Designing a minibinder for an ice-binding protein

The target is an ice-binding protein from Didymodactylos carnosus.

Target sequence: MTGVDLGGLTLYPGVYKFDSTASIAAPRGKLTLSGSGLFIFQIGSALKTSLSSQVLLRNGTLPQCVFWLIGSSAVLGSGCKFQGILMASASIGFMDGASLVGAAYAQNAAVTLINNVITVQPACNL

Starting binder sequence: MKKYPKGIYRVTMRFRKNKKSKEWTPPVEIHVFLDKDDTSEDDLQELARKRGKQYARQMGLIDASKNYEYEVTEIVLLEPLNN

Predicted structure:
């Protein structure tokens, strides 16, 4: 089931709600977040990112102030460069070489890693 | 009897080895998502303790295999998400 593809968008601080799946998919595999402030993505079911997709931060956006609230599970595609605090109800899977600046919390299942780098940030202090 | 709305919170807490210890960890700040309204402070603090213990262990501030006393020192609502 295909939900909303965030690839190719530039978004500004705010709360974004998706009733089902959200993705960052090829060929527009870049999501740009611009501006200082809170970014909150409420995703009803799954978050999925494609191979080598990226979340790019511009104009003062802090990764620790980007929140991904995921109703089921997240899968970060191979070589994906992701940003933010992921909080999933179920699992968070990192494919080979995916990286995260932020943190990943799985409430009821596991965070699974394959050759991944997670760069921890201080808490959001806006 | 405080109730907390659905939202994202920043929670500050600290740990010590037992009730007699005067040595607290440095402040640990973590994020908690409450997915429903009317969450009790006890439930919020338990979720925060689990996340804070995980983070503190990751940063080398506490031993993962031990029961630490904890204290929540601040709860800040960053964004309400009810409605």
């Amino acid at each position: 089931m295909t939900g909303v593809d965030l690839g190719g968008l530039t978004l500004y601080p705010g709360v974004y709600k998706f009733d089902s799946t959200a993705s960052i998919a090829a060929p527009r595999g870049k999501l740009t977040l611009s501006g200082s402030g809170l970014f909150i993505f409420q995703i009803g079911s799954a978050l999925k990112t494609s191979l080598s997709s990226q979340v790019l931060l511009r104009n003062g956006t802090l990764p620790q102030c980007v929140f991904w609230l995921i109703g089921s599970s997240a899968v970060l595609g191979s070589g994906c460069k992701f940003q933010g605090i992921l909080m999933a109800s179920a699992s968070i899977g990192f494919m080979d070489g995916a990286s995260l600046v932020g943190a990943a919390y799985a409430q009821n299942a596991a965070v699974t890693l394959i050759n991944n780098v997670i760069t921890v940030q201080p808490a959001c202090n806006l | 009897m405080k109730k907390y709305p659905k939202g994202i919170y920043r929670v500050t807490m600290r740990f010590r080895k037992n009730k007699k210890s005067k040595e607290w960890t440095p402040p640990v700040e973590i994020h908690v998502f409450l997915d429903k309204d009317d969450t009790s402070e006890d439930d919020l603090q338990e979720l925060a303790r689990k996340r804070g213990k995980q983070y503190a262990r990751q940063m080398g501030l506490i031993d993962a295999s031990k029961n630490y006393e904890y204290e929540v020192t601040e709860i800040v609502l960053l964004e309400p998400l009810n409605n």

All structures and binding effects here come from a computer model, and none has been measured.

Problem. The starting binder is the first baseline, the design to beat. Its F33, on strand 2, rests against target L69, and its loop residue L81 against target V15, I40 and Q42. What do F33L and L81K do together?

Solution. They are predicted to weaken binding, so the baseline stays. L33 still reaches target L69, but K81 finds no lasting contact. A charged lysine probably suits the largely nonpolar patch less well than leucine.

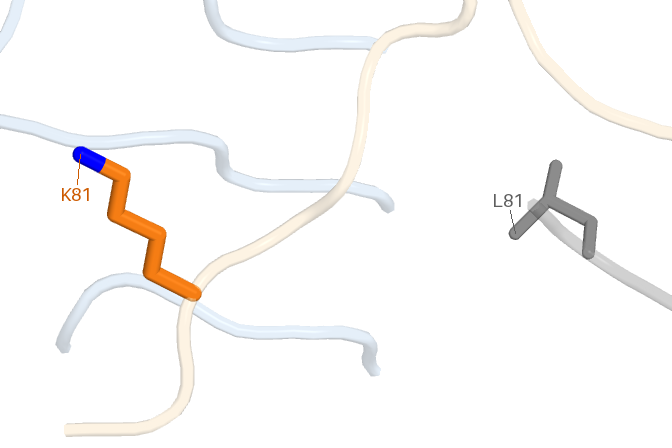
L81K, with the old binder laid onto the new pose, the old side chain gray and the new one orange; target residues, blue in close-ups, are too distant to appear. The close-ups each come from a single predicted structure, whose polar contacts are dashed; the text follows the consensus of the predictions, so the two can differ.

Problem. Binder R51, on helix 1, lies against target Y105 and hydrogen-bonds to target Q107. Binder E79, on strand 3, meets target V15 and I40. How does a design with R51Q and E79T fare?

Solution. Predicted binding is about the same, and neither change is kept. Q51 holds Y105 without the hydrogen bond, while the shorter T79 moves to target L38. Both positions seem to allow some variety.

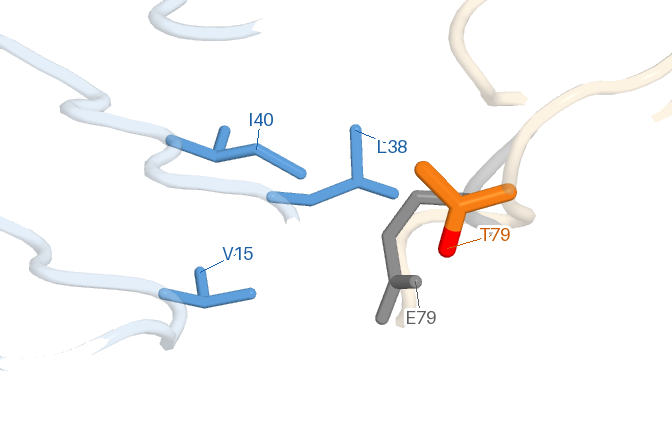
E79T with target V15, L38 and I40.

Problem. Binder Y55, on helix 1, contacts target V120, and binder E79 still meets target V15 and I40. What follows from Y55D with E79Q?

Solution. This design is expected to be a stronger binder and becomes the baseline. D55 hydrogen-bonds to target Y105, and Q79 keeps glutamate's contacts without its charge. The new bond or the neutral group beside a nonpolar surface could explain the gain, which comes despite binder R51 losing its bond to target Q107.

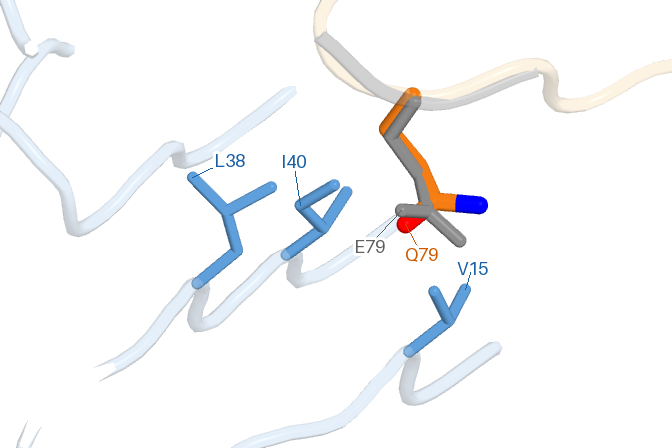
E79Q with target V15, L38 and I40.

Problem. Binder I8, on strand 1, sits against target I40, F67 and L69, while helix residue Q54 just grazes target Y105. What happens with I8K and Q54I?

Solution. The design is far less likely to bind, by the model, and is set aside. It cannot be placed reliably on the target. Burying lysine's charge among hydrophobic side chains is a plausible cause, though Q54I may contribute.

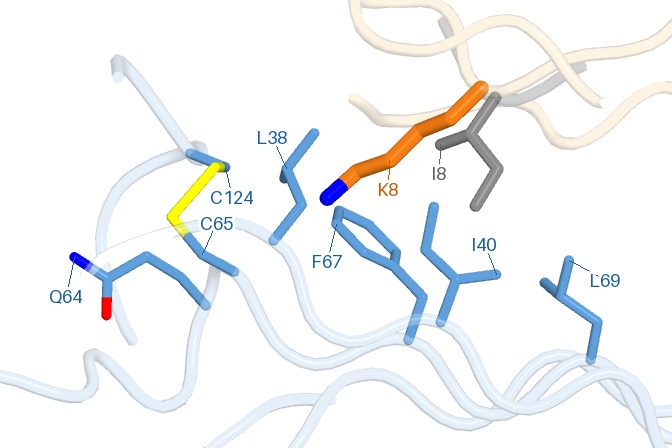
I8K laid onto the earlier pose, with target residues including I40, F67 and L69.

Problem. Binder V32, on strand 2, brushes target M87, binder R51 leans on target Y105, and loop residue A64 has no lasting target contact. What is the effect of V32I, R51N and A64P?

Solution. Together they are predicted to strengthen binding, and all enter the baseline. The changed positions touch much the same residues as before. However, binder Q54 now lies against target Y105 and hydrogen-bonds to the backbone of target A104, and binder Q58 reaches target V120. The smaller N51 may let the helix settle closer, but no change is tested alone.

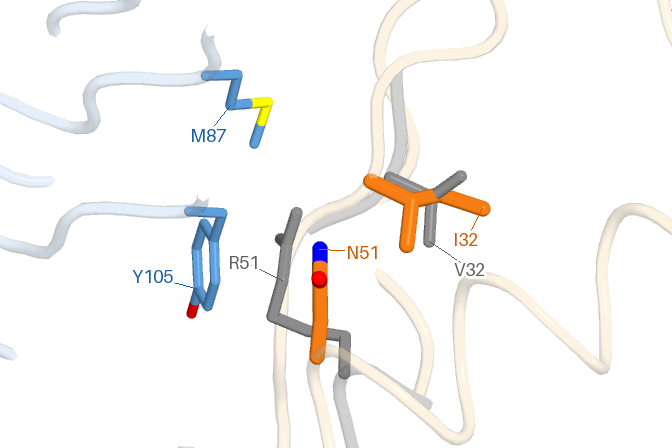
R51N and V32I with target M87 and Y105.

Problem. Binder I8 and F33 share target L69, and binder L78, on strand 3, lightly touches target L38, F67 and C124. How do I8L, F33G and L78P affect the design?

Solution. A much weaker binder is expected, and the baseline stands. No dependable pose emerges. Glycine removes the aromatic side chain, proline disrupts strand hydrogen bonding, and leucine branches differently from isoleucine, so any of them could be responsible.

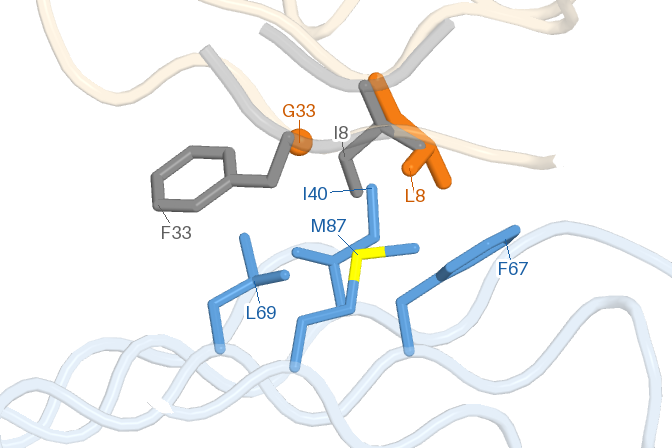
I8L and F33G laid onto the earlier pose, with target I40, F67, L69 and M87.

Problem. Binder K6, on strand 1, skims target Q42, binder I32 skims target M87, and binder F33 rests on target L69. What do K6T, I32F and F33V do?

Solution. They are predicted to weaken binding greatly and are dropped. The model finds no convincing placement. Valine may cover too little of the hydrophobic surface, or the bulky F32 may disturb the binder's fold.

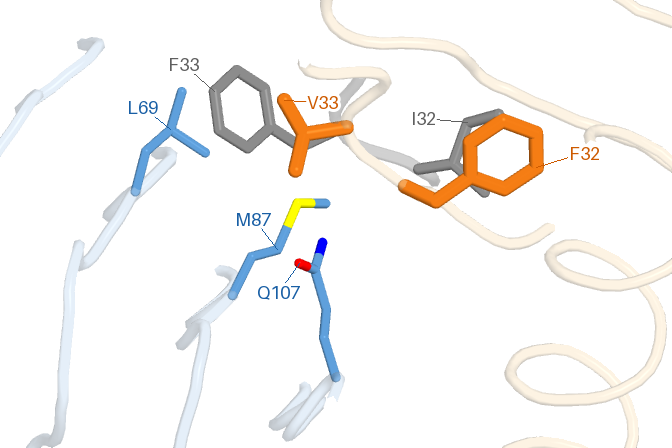
F33V and I32F with target L69, M87 and Q107.

Problem. Binder I8 meets target I40, F67 and L69, strand 2 residue E29 meets target A123, and binder Q54 engages target A104 and Y105. What comes of I8F, E29N and Q54R?

Solution. By the model, binding becomes far less likely, so the baseline holds. F8 keeps the same partners, N29 moves to target N125 and L126, and R54 hydrogen-bonds to Y105 instead of A104. The pose shifts, and binder R10 loses target A123 and C124. The larger side chains may push the binder out of register.

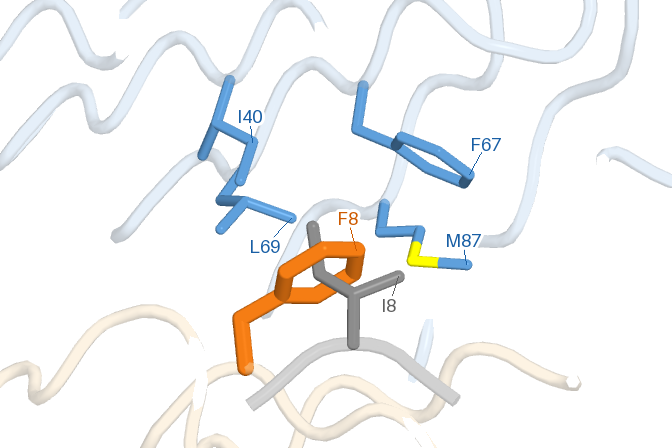
I8F with target I40, F67, L69 and M87.

Problem. Binder Q54 hydrogen-bonds to the backbone of target A104, and binder Q79 touches target I40. How do Q54E and Q79I compare with the baseline?

Solution. The pair is expected to make a far weaker binder and is discarded. I79 spreads over target L38, I40 and F67, but binder I8 loses I40, and E54 only grazes A104. Unlike glutamine, charged glutamate cannot donate a hydrogen bond to a backbone carbonyl, which may explain part of the loss.

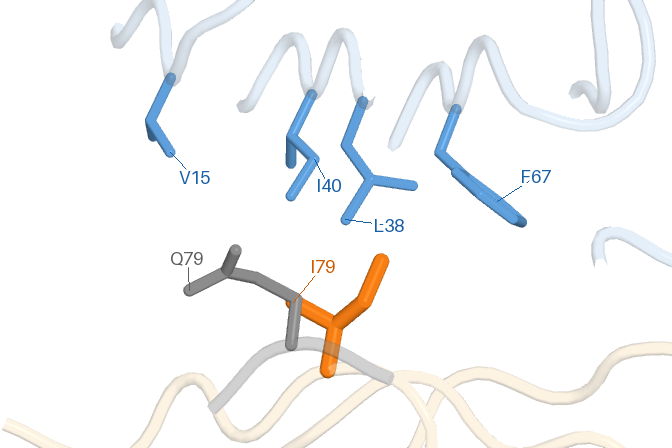
Q79I with target V15, L38, I40 and F67.

Problem. Binder I8 contacts target I40, F67 and L69. On the helix, D55 hydrogen-bonds to target Y105 and Q58 meets target V120. What about I8V, D55Y and Q58V?

Solution. The design is about as likely to bind, by the model, and the baseline is retained. V8 keeps F67 and L69, Y55 trades Y105 for V120, and V58 largely withdraws. Tyrosine's packing may compensate, or gains and losses among the changes may cancel.

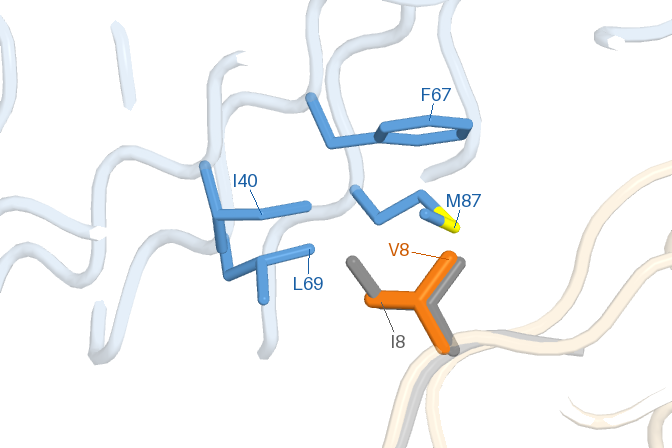
I8V with target I40, F67, L69 and M87.

Problem. Binder I8 again starts against target I40, F67 and L69, while helix residue K53 makes no persistent target contact. What does I8V do alongside K53E?

Solution. Binding is predicted to strengthen, and both changes join the baseline. V8 keeps all of isoleucine's partners, binder Q79 regains target V15, and E53 stays clear of the target. Valine may fit more comfortably, or glutamate may ease the binder's positive charge, but the contacts do not settle which matters.

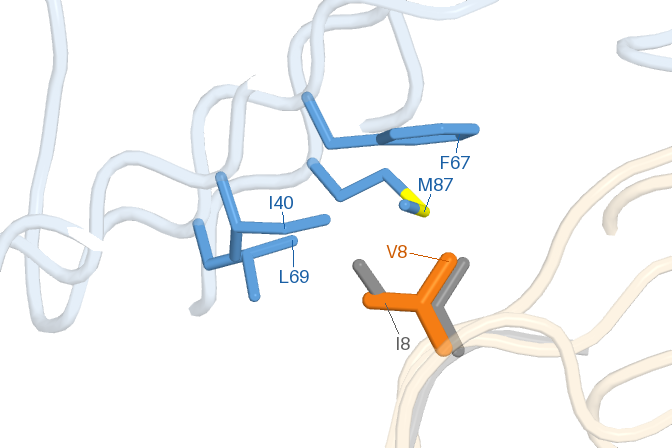
I8V with target I40, F67, L69 and M87.

Problem. Binder Q79 and L81 both cover target V15 and I40, with L81 also reaching target Q42. What is the result of Q79E and L81D?

Solution. This design is much less likely to bind, by the model, and is not kept. Its position on the target is uncertain. Since earlier baselines accommodate E79, suspicion falls on aspartate replacing leucine, or on the paired negative charges beside a nonpolar patch.

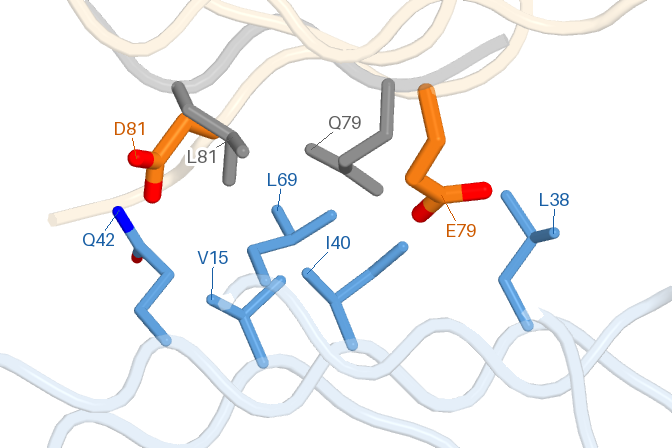
L81D and Q79E laid onto the earlier pose, with target residues including V15, I40 and Q42.

Problem. Binder F33 now lies against target L69 and M87, and binder Q54 against target A104 and Y105. How does the design respond to F33D and Q54Y?

Solution. A large weakening of binding is predicted, leaving the baseline in place. No reliable complex forms in the model. Aspartate would put charge on hydrophobic residues, and tyrosine probably cannot reproduce glutamine's bond to the target backbone.

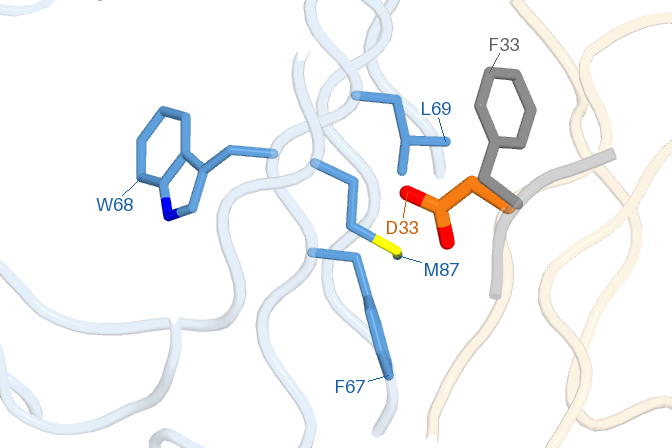
F33D laid onto the earlier pose, with target F67, W68, L69 and M87.

Problem. Binder I30, on strand 2, brushes target Y105, binder F33 contacts target L69 and M87, and binder D55 hydrogen-bonds to Y105. What do I30V, F33V and D55S bring?

Solution. They are expected to give a much weaker binder and are left behind. V30 and V33 keep their neighbors, but S55 loses hold of the target. The missing bond may matter, and valine probably fills less space than phenylalanine even with the same partners.

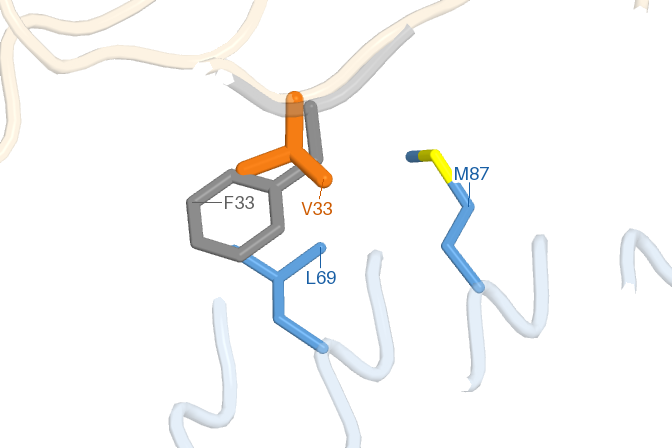
F33V with target L69 and M87.

Problem. Binder R10, on strand 1, lies along target A123 and hydrogen-bonds to the backbone of target C124. Binder D55 engages target Y105. What happens with R10L and D55P?

Solution. The model makes binding far less likely, and the baseline continues. Both new residues make only glancing contact, and binder Q54 loses its bond to target A104. Leucine's side chain cannot hydrogen-bond and proline tends to distort helices, so both regions probably suffer.

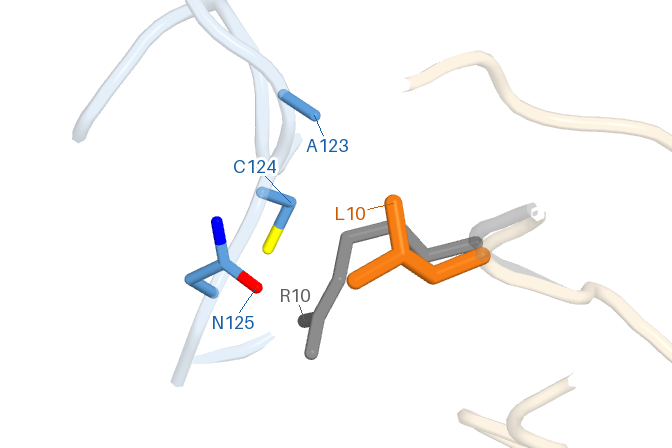
R10L with target A123, C124 and N125.

Problem. Binder V8 meets target I40, F67 and L69, and binder L81 meets target V15, I40 and Q42. What is the effect of V8I with L81M?

Solution. The design is expected to be a weaker binder, so V8 and L81 remain. I8 has the same partners, but M81 and binder Q79 both lose target V15. Branched leucine may cover this patch better than flexible methionine, though the return to isoleucine could also cost something.

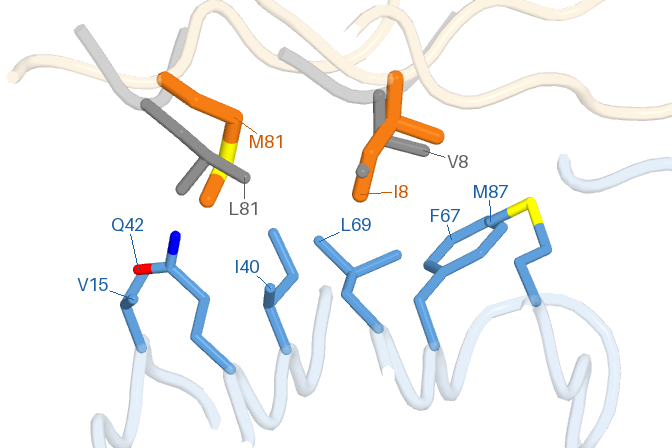
V8I and L81M with target V15, I40, Q42, F67, L69 and M87.

Problem. Binder N51 rests against target Y105, and binder L81 against target V15, I40 and Q42. How do N51H and L81R fare?

Solution. They are predicted to weaken binding sharply and are not adopted. H51 keeps Y105, but R81 leaves its patch and merely grazes target P13. Helix residue K50 also loses a hydrogen bond to the backbone of target Q107. As with lysine and aspartate, charge at binder position 81 seems poorly suited.

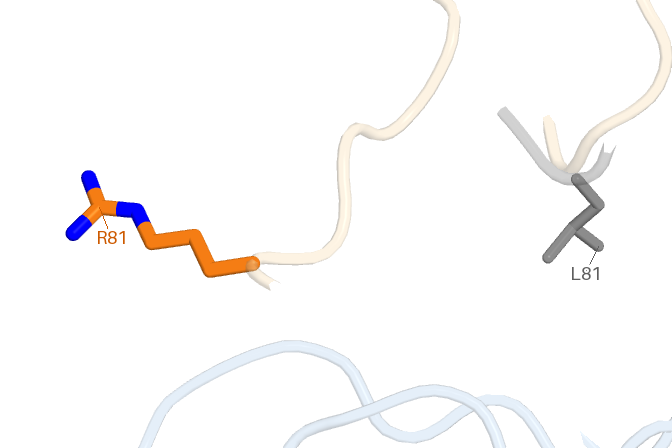
L81R with the old binder laid onto the new pose and no target residue near enough to draw.

Problem. Binder H31, on strand 2, nestles among target F67, I85, A123 and C124 and hydrogen-bonds to the C124 backbone. Binder D55 hydrogen-bonds to target Y105. What do H31S and D55F do?

Solution. A far weaker binder is expected, and the baseline is unchanged. S31 touches only target M87, while F55 lies against target A103, Y105 and V120 and the helix rearranges its hydrogen bonds. The added packing apparently cannot replace what histidine and aspartate provide.

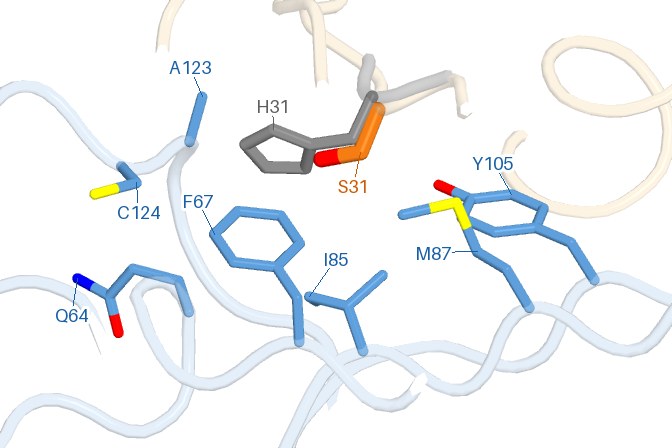
H31S with target residues including F67, I85, M87, A123 and C124.

Problem. Binder K6 skims target Q42, while binder Q54 and D55 hydrogen-bond to target A104 and Y105, respectively. What follows from K6E, Q54N and D55I?

Solution. The design is far less likely to bind, by the model, and is passed over. E6 remains peripheral, N54 loses steady contact, and I55 touches Y105 without a hydrogen bond. Asparagine is probably too short to reach where glutamine does.

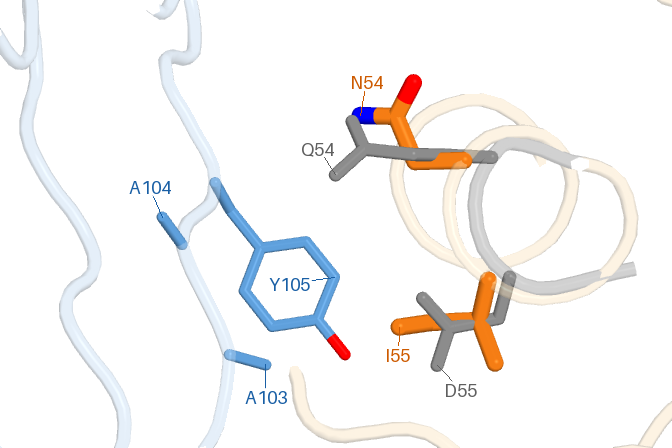
D55I and Q54N with target A103, A104 and Y105.

The best design is the last baseline, carrying I8V, V32I, R51N, K53E, Y55D, A64P and E79Q. It is expected to be a far stronger binder than the starting design, and the model is confident of its interface.

Final binder sequence: MKKYPKGVYRVTMRFRKNKKSKEWTPPVEIHIFLDKDDTSEDDLQELARKNGEQDARQMGLIDPSKNYEYEVTEIVLLQPLNN

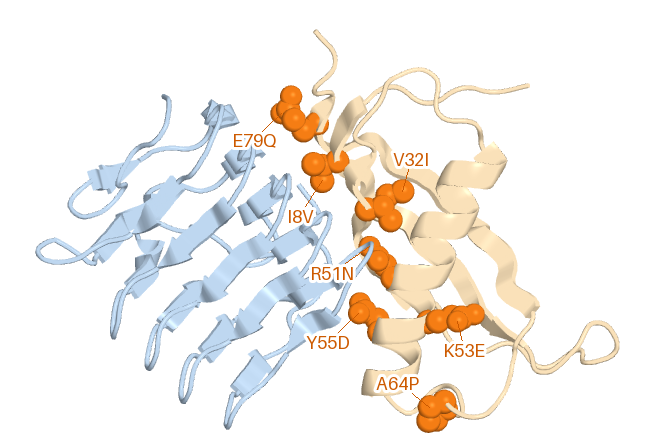
The final complex, with the target pale blue, the binder pale orange and the changed side chains as orange spheres.

The predictions favor hydrophobic cover for the target's strands: compact, branched valine at binder position 8 against target I40, F67 and L69, phenylalanine at 33 against target L69 and M87, and leucine at 81 against target V15, I40 and Q42, with neutral Q79 alongside.

Around that core, they favor side chains that both pack and hydrogen-bond. Binder R10 and H31 bond to the backbone of target C124. On the helix, N51, Q54 and D55 gather around target Y105, with Q54 bonding to the backbone of target A104 and K50 to that of target A106 and Q107. Position 55 seems somewhat flexible, since a design with tyrosine there is predicted to bind comparably.

The predictions argue against charge at binder positions 8, 33 and 81, smaller residues at 31 and 33, and replacing R10 or Q54. Because the changes come in groups, these preferences are inferences, best supported where several designs agree, as at 33, 54 and 81.